# Designing a minibinder against a Pseudonocardiaceae lipoprotein

The target is a lipoprotein from Pseudonocardiaceae, or possibly one domain of it.

Target sequence: MAATVALVLAGAPAATAAPESVTKELHIEYGASVFHGTVTFSNRTVTIDGTLHAVGCRFIWGDSYAKSNYLGSGSSKQHCNKNHPIHVPVPADVAGGATLLKVFLDAPGAGQGHTEKWVYRDF

Starting binder sequence: VEKINNFRVPEKGVKDAKEVLKLLKKDFKKEKASYEYSSGVIRITLTASEKDLIKLLKKRGYKVEKKSDRKLVVTLKDGKKITFHIIPND

Here is the predicted structure of the unmutated complex.
Amino acid sequence: MAATVALVLAGAPAATAAPESVTKELHIEYGASVFHGTVTFSNRTVTIDGTLHAVGCRFIWGDSYAKSNYLGSGSSKQHCNKNHPIHVPVPADVAGGATLLKVFLDAPGAGQGHTEKWVYRDF
Amino acid sequence: VEKINNFRVPEKGVKDAKEVLKLLKKDFKKEKASYEYSSGVIRITLTASEKDLIKLLKKRGYKVEKKSDRKLVVTLKDGKKITFHIIPND
């Protein structure tokens, strides 16, 4: 299993044969608020899908990168004191798409806080 | 009470966004603007009504185009463009 686990990791994309899309799980907490879902790295887009449990007013924000190069941003609407489905497309309009999405569970308003998570396509 | 909008400016155009925000500080109270740095991305949060922001930017000589319910594009005097991302209410 250990060598087969490495084969499962190698059954994860070989370095020379990237899949058309890569989906990663995403879990973010900010105070009592929680996001559960996925990040899908596609050709020229990264998509955040899931459910936001908002205590207070909250939204999801994403910034996409190819390595260190910023590509684009996207956000949800803000939702208050509810569970709500989230679908956030984030532009990544370069060949090969993004390799990193920085995702934020944010609060509206000046001086409000957030939780930030980094989601890598290849890790 | 008029609904307060939140605007964000990602790092692309941050230098130009900072200059615009500096010019607008006279018209916004301290509690309506903040900065946040995270891993090479600067977020500028500006809490203002959409109408007041557009009016003020036009008064300062900027061209303002609403591209969607999520985006205001501000054209600077040198022709550079900054996107203000709108965070709408549900």
């Amino acid at each position: 299993m250990a060598a087969t686990v490495a084969l499962v990791l190698a059954g994860a994309p070989a370095a020379t044969a990237a899949p058309e899309s890569v989906t990663k799980e995403l879990h973010i907490e900010y105070g009592a608020s929680v996001f559960h879902g996925t990040v899908t790295f596609s050709n020229r887009t990264v998509t955040i899908d899931g459910t936001l449990h908002a205590v207070g007013c909250r939204f999801i924000w994403g910034d996409s990168y190819a390595k260190s190069n910023y590509l684009g941003s996207g956000s949800s609407k803000q939702h208050c004191n509810k569970n709500h489905p989230i679908h956030v497309p984030v532009p990544a309009d370069v060949a090969g798409g993004a390799t990193l999405l920085k995702v934020f569970l944010d609060a509206p308003g000046a001086g409000q806080g957030h939780t930030e998570k980094w989601v890598y396509r290849d890790f | 009470v008029e609904k307060i909008n939140n605007f964000r400016v990602p790092e692309k155009g941050v230098k130009d966004a900072k200059e615009v925000l500096k010019l607008l500080k006279k018209d916004f109270k301290k509690e309506k603007a903040s900065y946040e740095y995270s891993s090479g991305v600067i977020r500028i949060t500006l809490t203002a009504s959409e109408k007041d922001l557009i009016k003020l930017l036009k008064k300062r000589g900027y061209k303002v185009e609403k591209k969607s319910d999520r985006k205001l594009v501000v054209t600077l005097k040198d022709g550079k463009k900054i996107t203000f991302h709108i965070i709408p209410n549900d």

Every structure and outcome here is a computational prediction, not an experimental measurement.

## The binder's strands and adjoining loops

Problem 1. In the binder, E36 grazes target H114, and V41 grazes target D63 and Y65. What do E36D and V41R do together?

Solution. Predicted binding is about the same, so neither mutation is kept. D36 contacts target A110 and G111, while R41 packs on target W61 and F104 and forms a salt bridge with D106. Binder I87 loses its backbone hydrogen bond to target Q78.

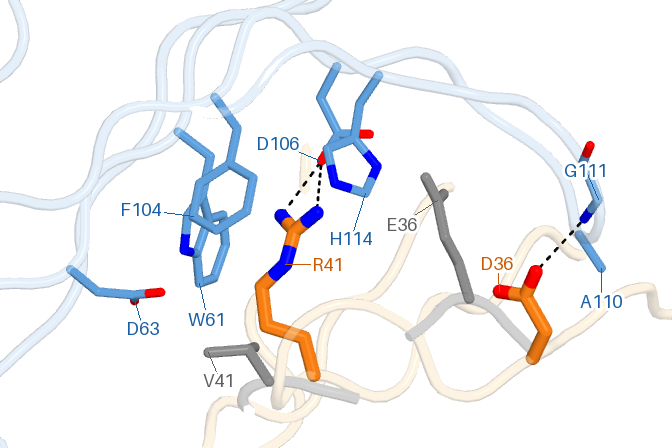
E36D and V41R near target W61, F104, D106 and A110, with old side chains gray, new ones orange and target residues blue. Dashes in these pictures mark polar contacts in a single prediction; some don't hold up in repeat predictions, and the text doesn't count them.

Problem 2. Binder R8 lies against target F59 and W61 and pairs with D106, while binder R70 hydrogen-bonds to the backbone of target S75. How does R8M with R70E fare?

Solution. The modelled interaction gets much weaker. M8 rests on target W61 and Y70 with no salt bridge, and E70 only brushes target K77. Either lost arginine could be responsible.

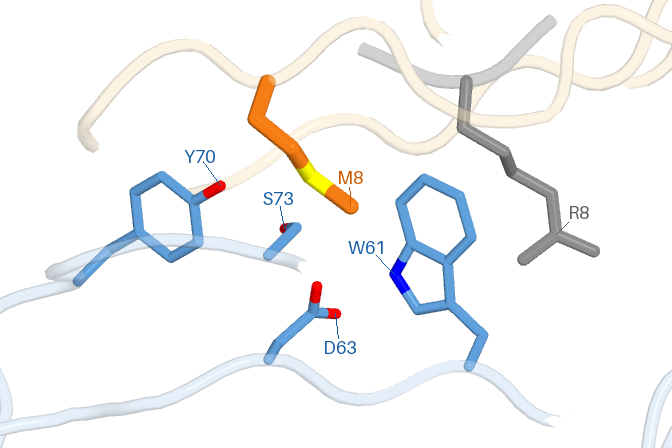
R8M with target W61, D63, Y70 and S73.

Problem 3. Binder N6 packs against target P108, and R70 bonds to target S75. What follows from N6R and R70W?

Solution. The design ranks far lower. It cannot be placed reliably on the target, so contacts offer no explanation.

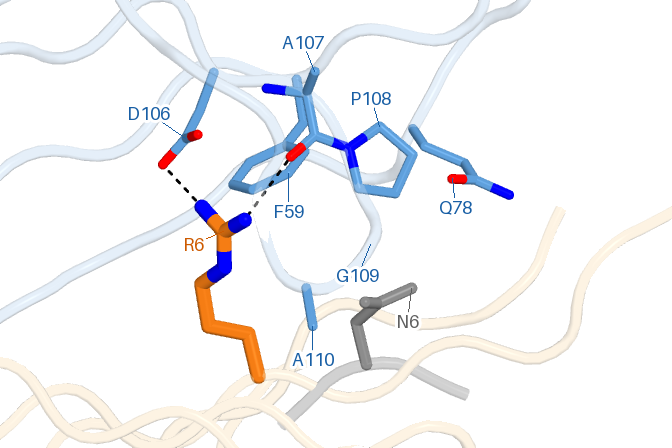
N6R near target F59, Q78 and P108.

Problem 4. The next step pairs R8Y, at the arginine contacting target F59, W61 and D106, with E31D, at a loop residue skimming target A110. What happens?

Solution. Predicted binding is weaker. Y8 keeps the aromatic packing but offers D106 a hydrogen bond in place of a salt bridge, and D31 has no lasting contact. The missing charge may matter.

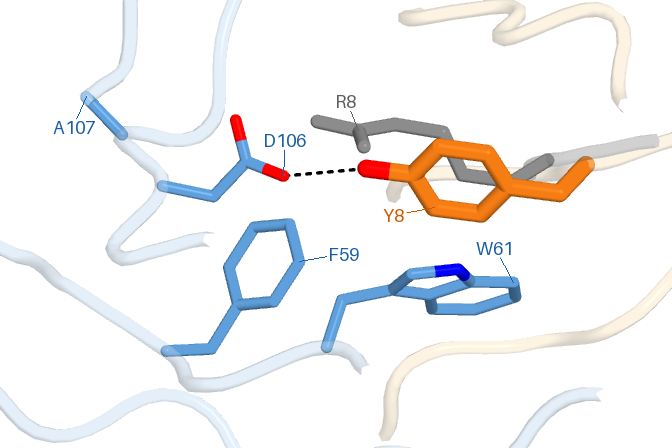
R8Y with target F59, W61 and D106.

Problem 5. What does R8I do alone, replacing that same partner of target F59, W61 and D106?

Solution. It is expected to reduce affinity. I8 makes no stable contact, and binder P10 leaves target Y70. In this background, the arginine's pairing with D106 seems to help anchor the first strand.

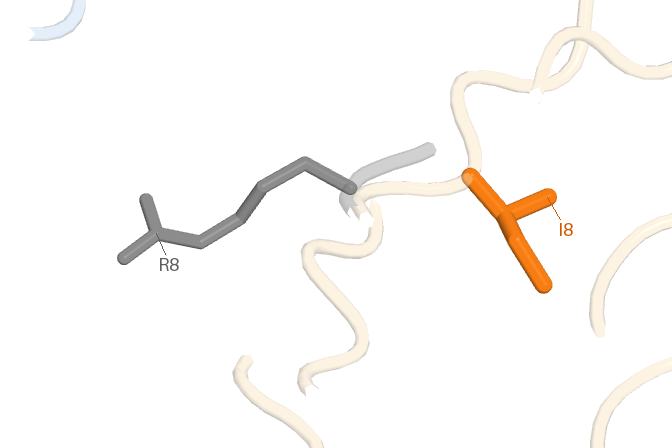
R8I, with no target residue near enough to draw.

Problem 6. Binder V41 on the third strand only grazes target D63 and Y65. What is the effect of V41R by itself?

Solution. Predicted binding is stronger, and this becomes the running best. The pose shifts, with R41 lying against target W61 and F104 and forming a salt bridge with D106. Binder E11 and S39 gain hydrogen bonds to target Y65 and H114. Arginine plausibly suits this spot because it can both cover aromatic rings and reach an acid. Comparison with step 1 suggests that E36D offsets the benefit.

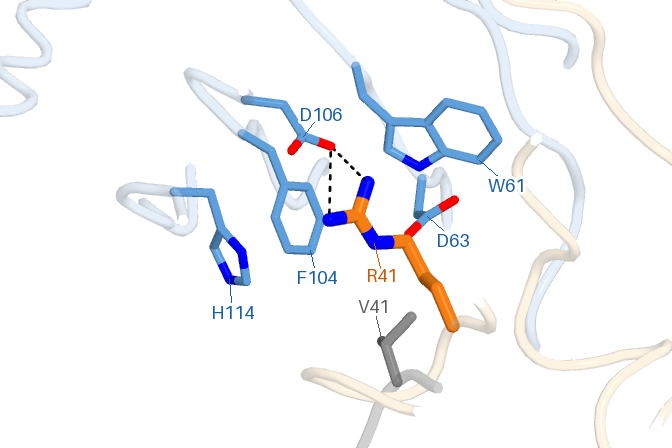
V41R with target W61, F104 and D106.

Problem 7. Binder E36 now hydrogen-bonds to the backbone of target G111. Binder I87 packs on target F59, W61 and Q78 and bonds to Q78 through its backbone. How do E36Y and I87V compare?

Solution. They bring a large predicted loss. Y36 merely brushes target H114, and V87 keeps the aromatic contacts but loses Q78. Both sites give up a hydrogen bond, so either could be the cause.

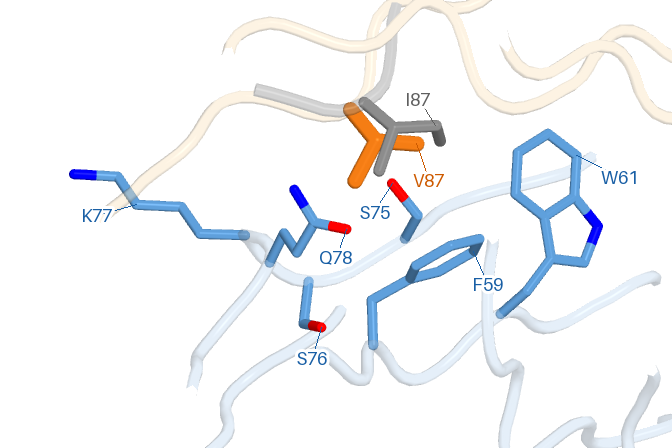
I87V with target F59, W61 and Q78.

Problem 8. Binder P10 rests on target Y70, and R41 contacts target W61, F104 and D106. What do P10Y and R41M do?

Solution. The design ranks lower. Y10 adds contacts with target D63 and Y65, but M41 packs only on Y70. Losing the R41 interactions probably outweighs the additions.

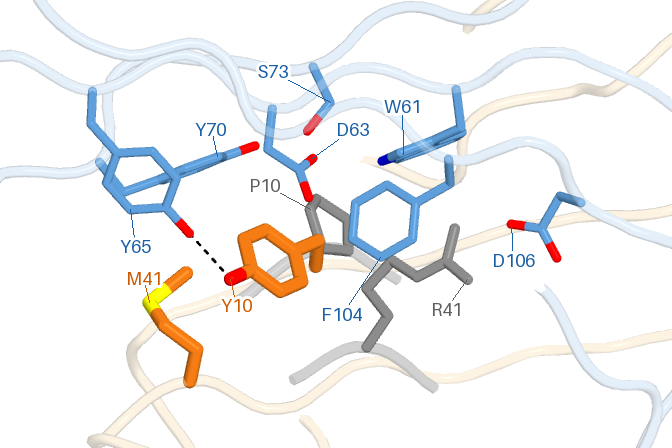
P10Y and R41M with target W61, D63, Y65, Y70 and D106.

Problem 9. Binder R8 contacts target F59, W61, D106 and the A107 backbone, while S34 skims target A110. What comes of R8I with S34V?

Solution. The modelled interaction gets stronger, and both mutations join V41R in the running best. I8 packs on F59 and W61, and V34 on A110. Unlike in step 5, R41 is present to pair with D106, which may free position 8 to be purely hydrophobic. S34V could also account for the gain.

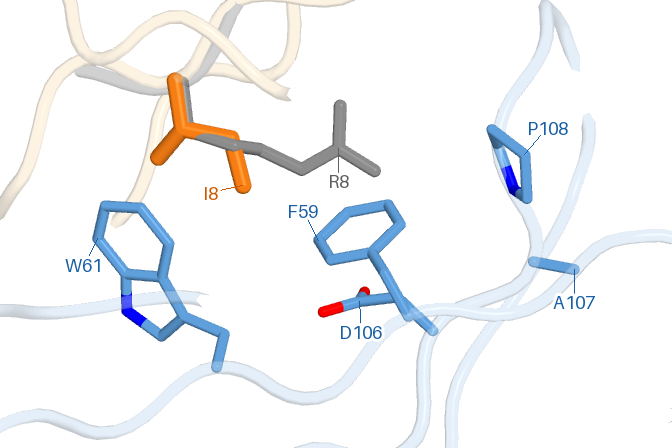
R8I with target F59, W61 and D106.

## The central strands and the C-terminal tail

Problem 10. Binder R41 contacts target W61, F104 and D106. The terminal D90 bonds to target Q78 and H79 and pairs with K82. What about R41L with D90E?

Solution. Predicted binding is far weaker. E90 preserves the tail's contacts, but the pose shifts and L41 sits on target D63 and Y70. This points to R41L as the likelier cause.

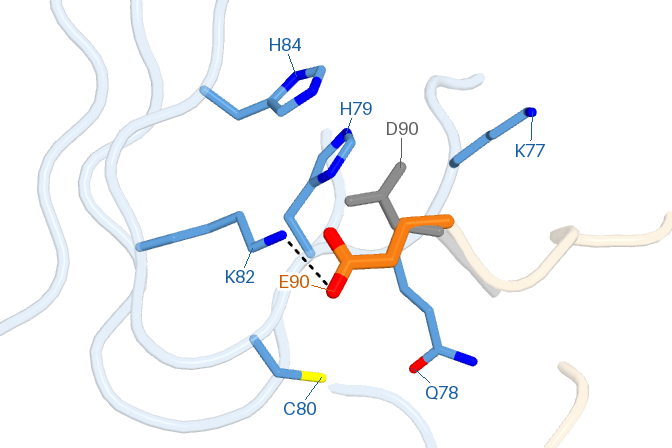
D90E with target Q78, H79 and K82.

Problem 11. Binder I8 packs on target F59 and W61, and E11 lies against target Y65 and Y70, hydrogen-bonding to Y65. How do I8G and E11L fare?

Solution. The pair is expected to reduce affinity. G8, lacking a side chain, hardly reaches W61, and L11 has no stable contact. Either loss could explain the drop.

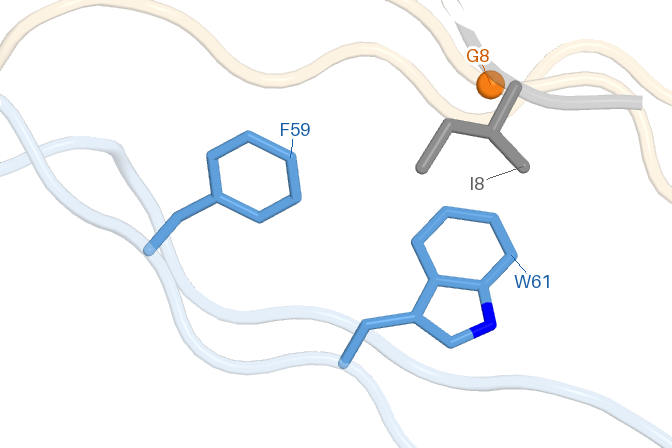
I8G with target F59 and W61.

Problem 12. Binder R43 pairs with target D106 and hydrogen-bonds to the backbone of A107, G109, Q112 and G113. Binder I86 grazes target S75. What do R43H and I86A change?

Solution. The ranking hardly moves, and the running best stays. H43 simply packs on target G109 and A110, and A86 has no lasting contact. The R43 network appears dispensable, perhaps because R41 still pairs with D106.

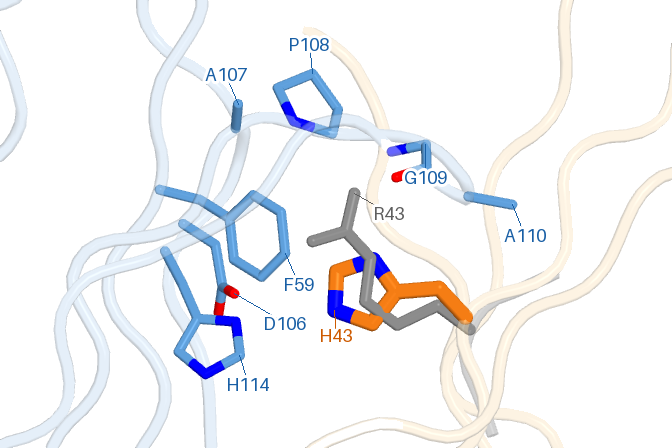
R43H with target D106, G109 and A110.

Problem 13. What does R41I do alone, at the arginine lying against target W61 and F104 and paired with D106?

Solution. The result is a large predicted loss. The pose shifts, and I41 settles on target D63, Y65 and Y70. As with methionine and leucine, hydrophobic packing seems unable to replace the arginine's reach and charge.

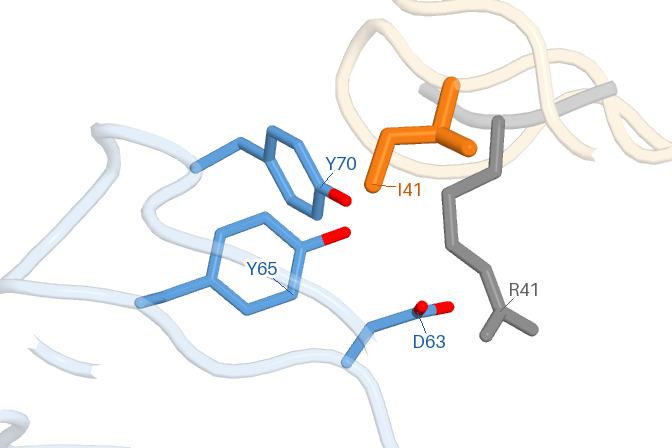
R41I with target D63, Y65 and Y70.

Problem 14. Binder S38 is in faint contact with target H114. What is the effect of S38T?

Solution. Predicted binding is essentially unchanged, and the mutation is not kept. T38 is just as peripheral, so its extra methyl group probably has little to touch.

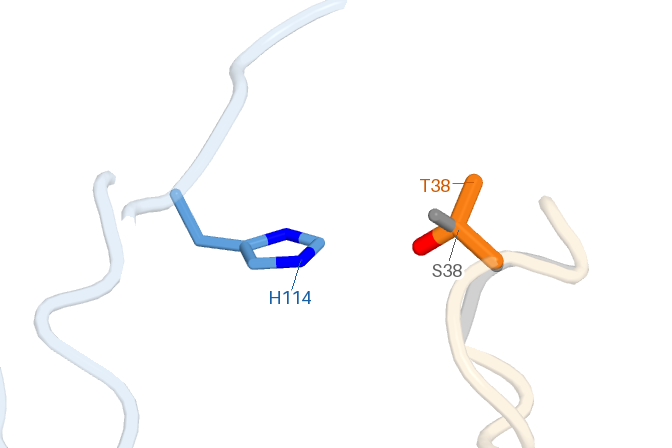
S38T beside target H114.

Problem 15. Binder L56, in the second helix, has no stable target contact, while N89 hydrogen-bonds to target Q78. How do L56V and N89M fare?

Solution. They are expected to enhance affinity, and both enter the running best. M89 packs on target Q78 and C80, and binder D90 adds contact with target K77. V56 stays off the interface, so methionine's flexible, nonpolar side chain is the likelier source, though it is not tested alone.

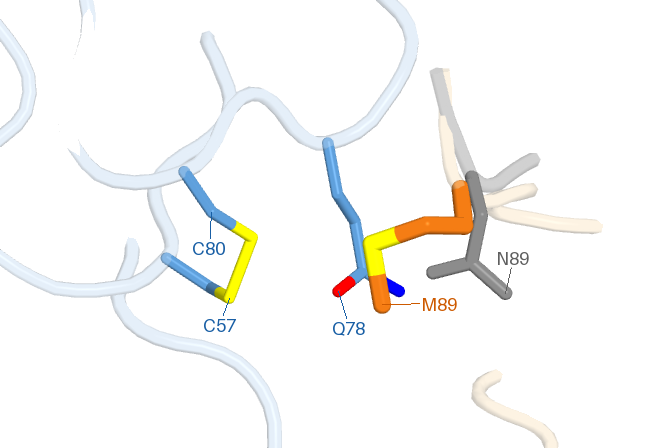
N89M with target C57, Q78 and C80.

Problem 16. Binder R41 still contacts target W61, F104 and D106. What follows from R41P?

Solution. The modelled interaction gets much weaker. P41 packs only on target D63, and binder E36 loses target A110 and G111. Besides removing the charge, proline may disturb the strand, since it lacks a backbone NH.

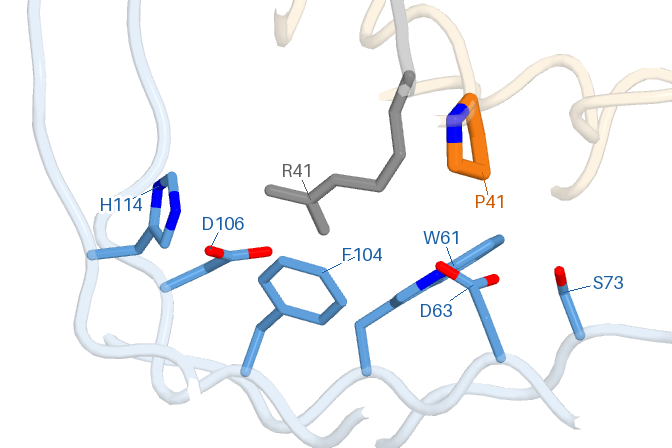
R41P with target W61, D63, F104 and D106.

Problem 17. Binder V34 packs on target A110, and R43 bonds to target D106 and the following loop. What do V34Q and R43N do?

Solution. The design ranks about level, and neither mutation is kept. Q34 only skims A110, and N43 only skims G109 and A110. Neither original side chain seems essential, echoing step 12 for R43.

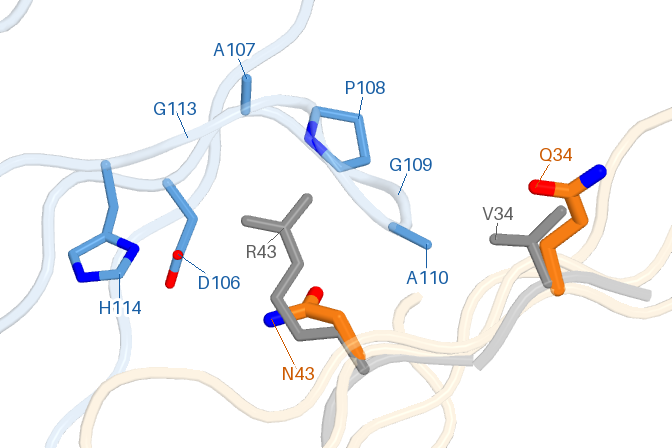
V34Q and R43N with target D106, G109 and A110.

Problem 18. Binder H85 packs against target W61 and S73. What does H85N do?

Solution. Predicted binding holds steady, so H85 stays. N85 keeps W61 but loses S73, suggesting that the S73 contact adds little.

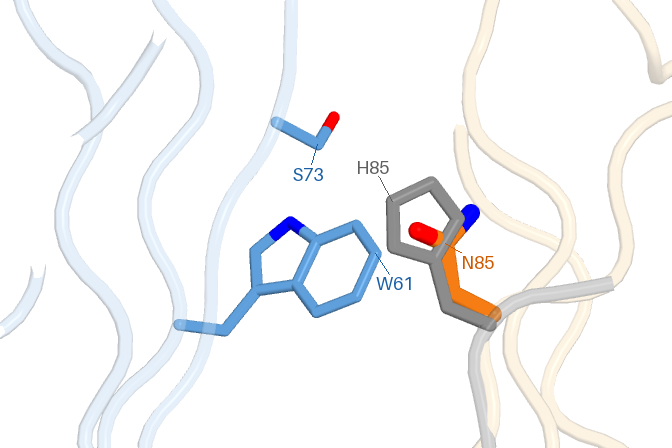
H85N with target W61 and S73.

## What this target wants from a binder

The best design comes from step 15 and carries R8I, S34V, V41R, L56V and N89M. It ranks far above the start, with a confidently predicted interface.

Final binder sequence: VEKINNFIVPEKGVKDAKEVLKLLKKDFKKEKAVYEYSSGRIRITLTASEKDLIKVLKKRGYKVEKKSDRKLVVTLKDGKKITFHIIPMD

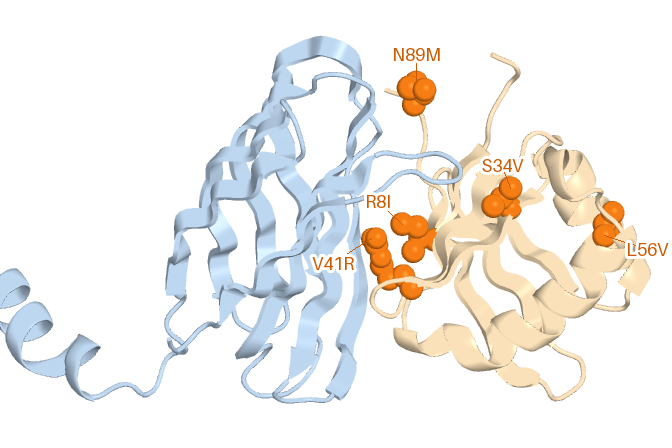
The final complex, with the target pale blue, the binder pale orange and side chains that differ from the start as orange spheres.

Above all, the predictions favor arginine at binder position 41, covering target W61 and F104 while pairing with D106. With that in place, they favor a hydrophobic side chain such as isoleucine at position 8, against target F59 and W61. At the tail, they favor methionine at 89 against target Q78 and C80, alongside I87, P88 and D90, whose backbones bond to Q78.

Binder E11 near target Y65 and E36 near target G111 look worth keeping, as do I87 and R70, although all are changed only in paired mutations. Positions 34, 38, 43, 85 and 86 tolerate the substitutions tried.

The predictions argue against nonpolar residues or proline at 41, and against removing R8 before R41 is there to engage target D106.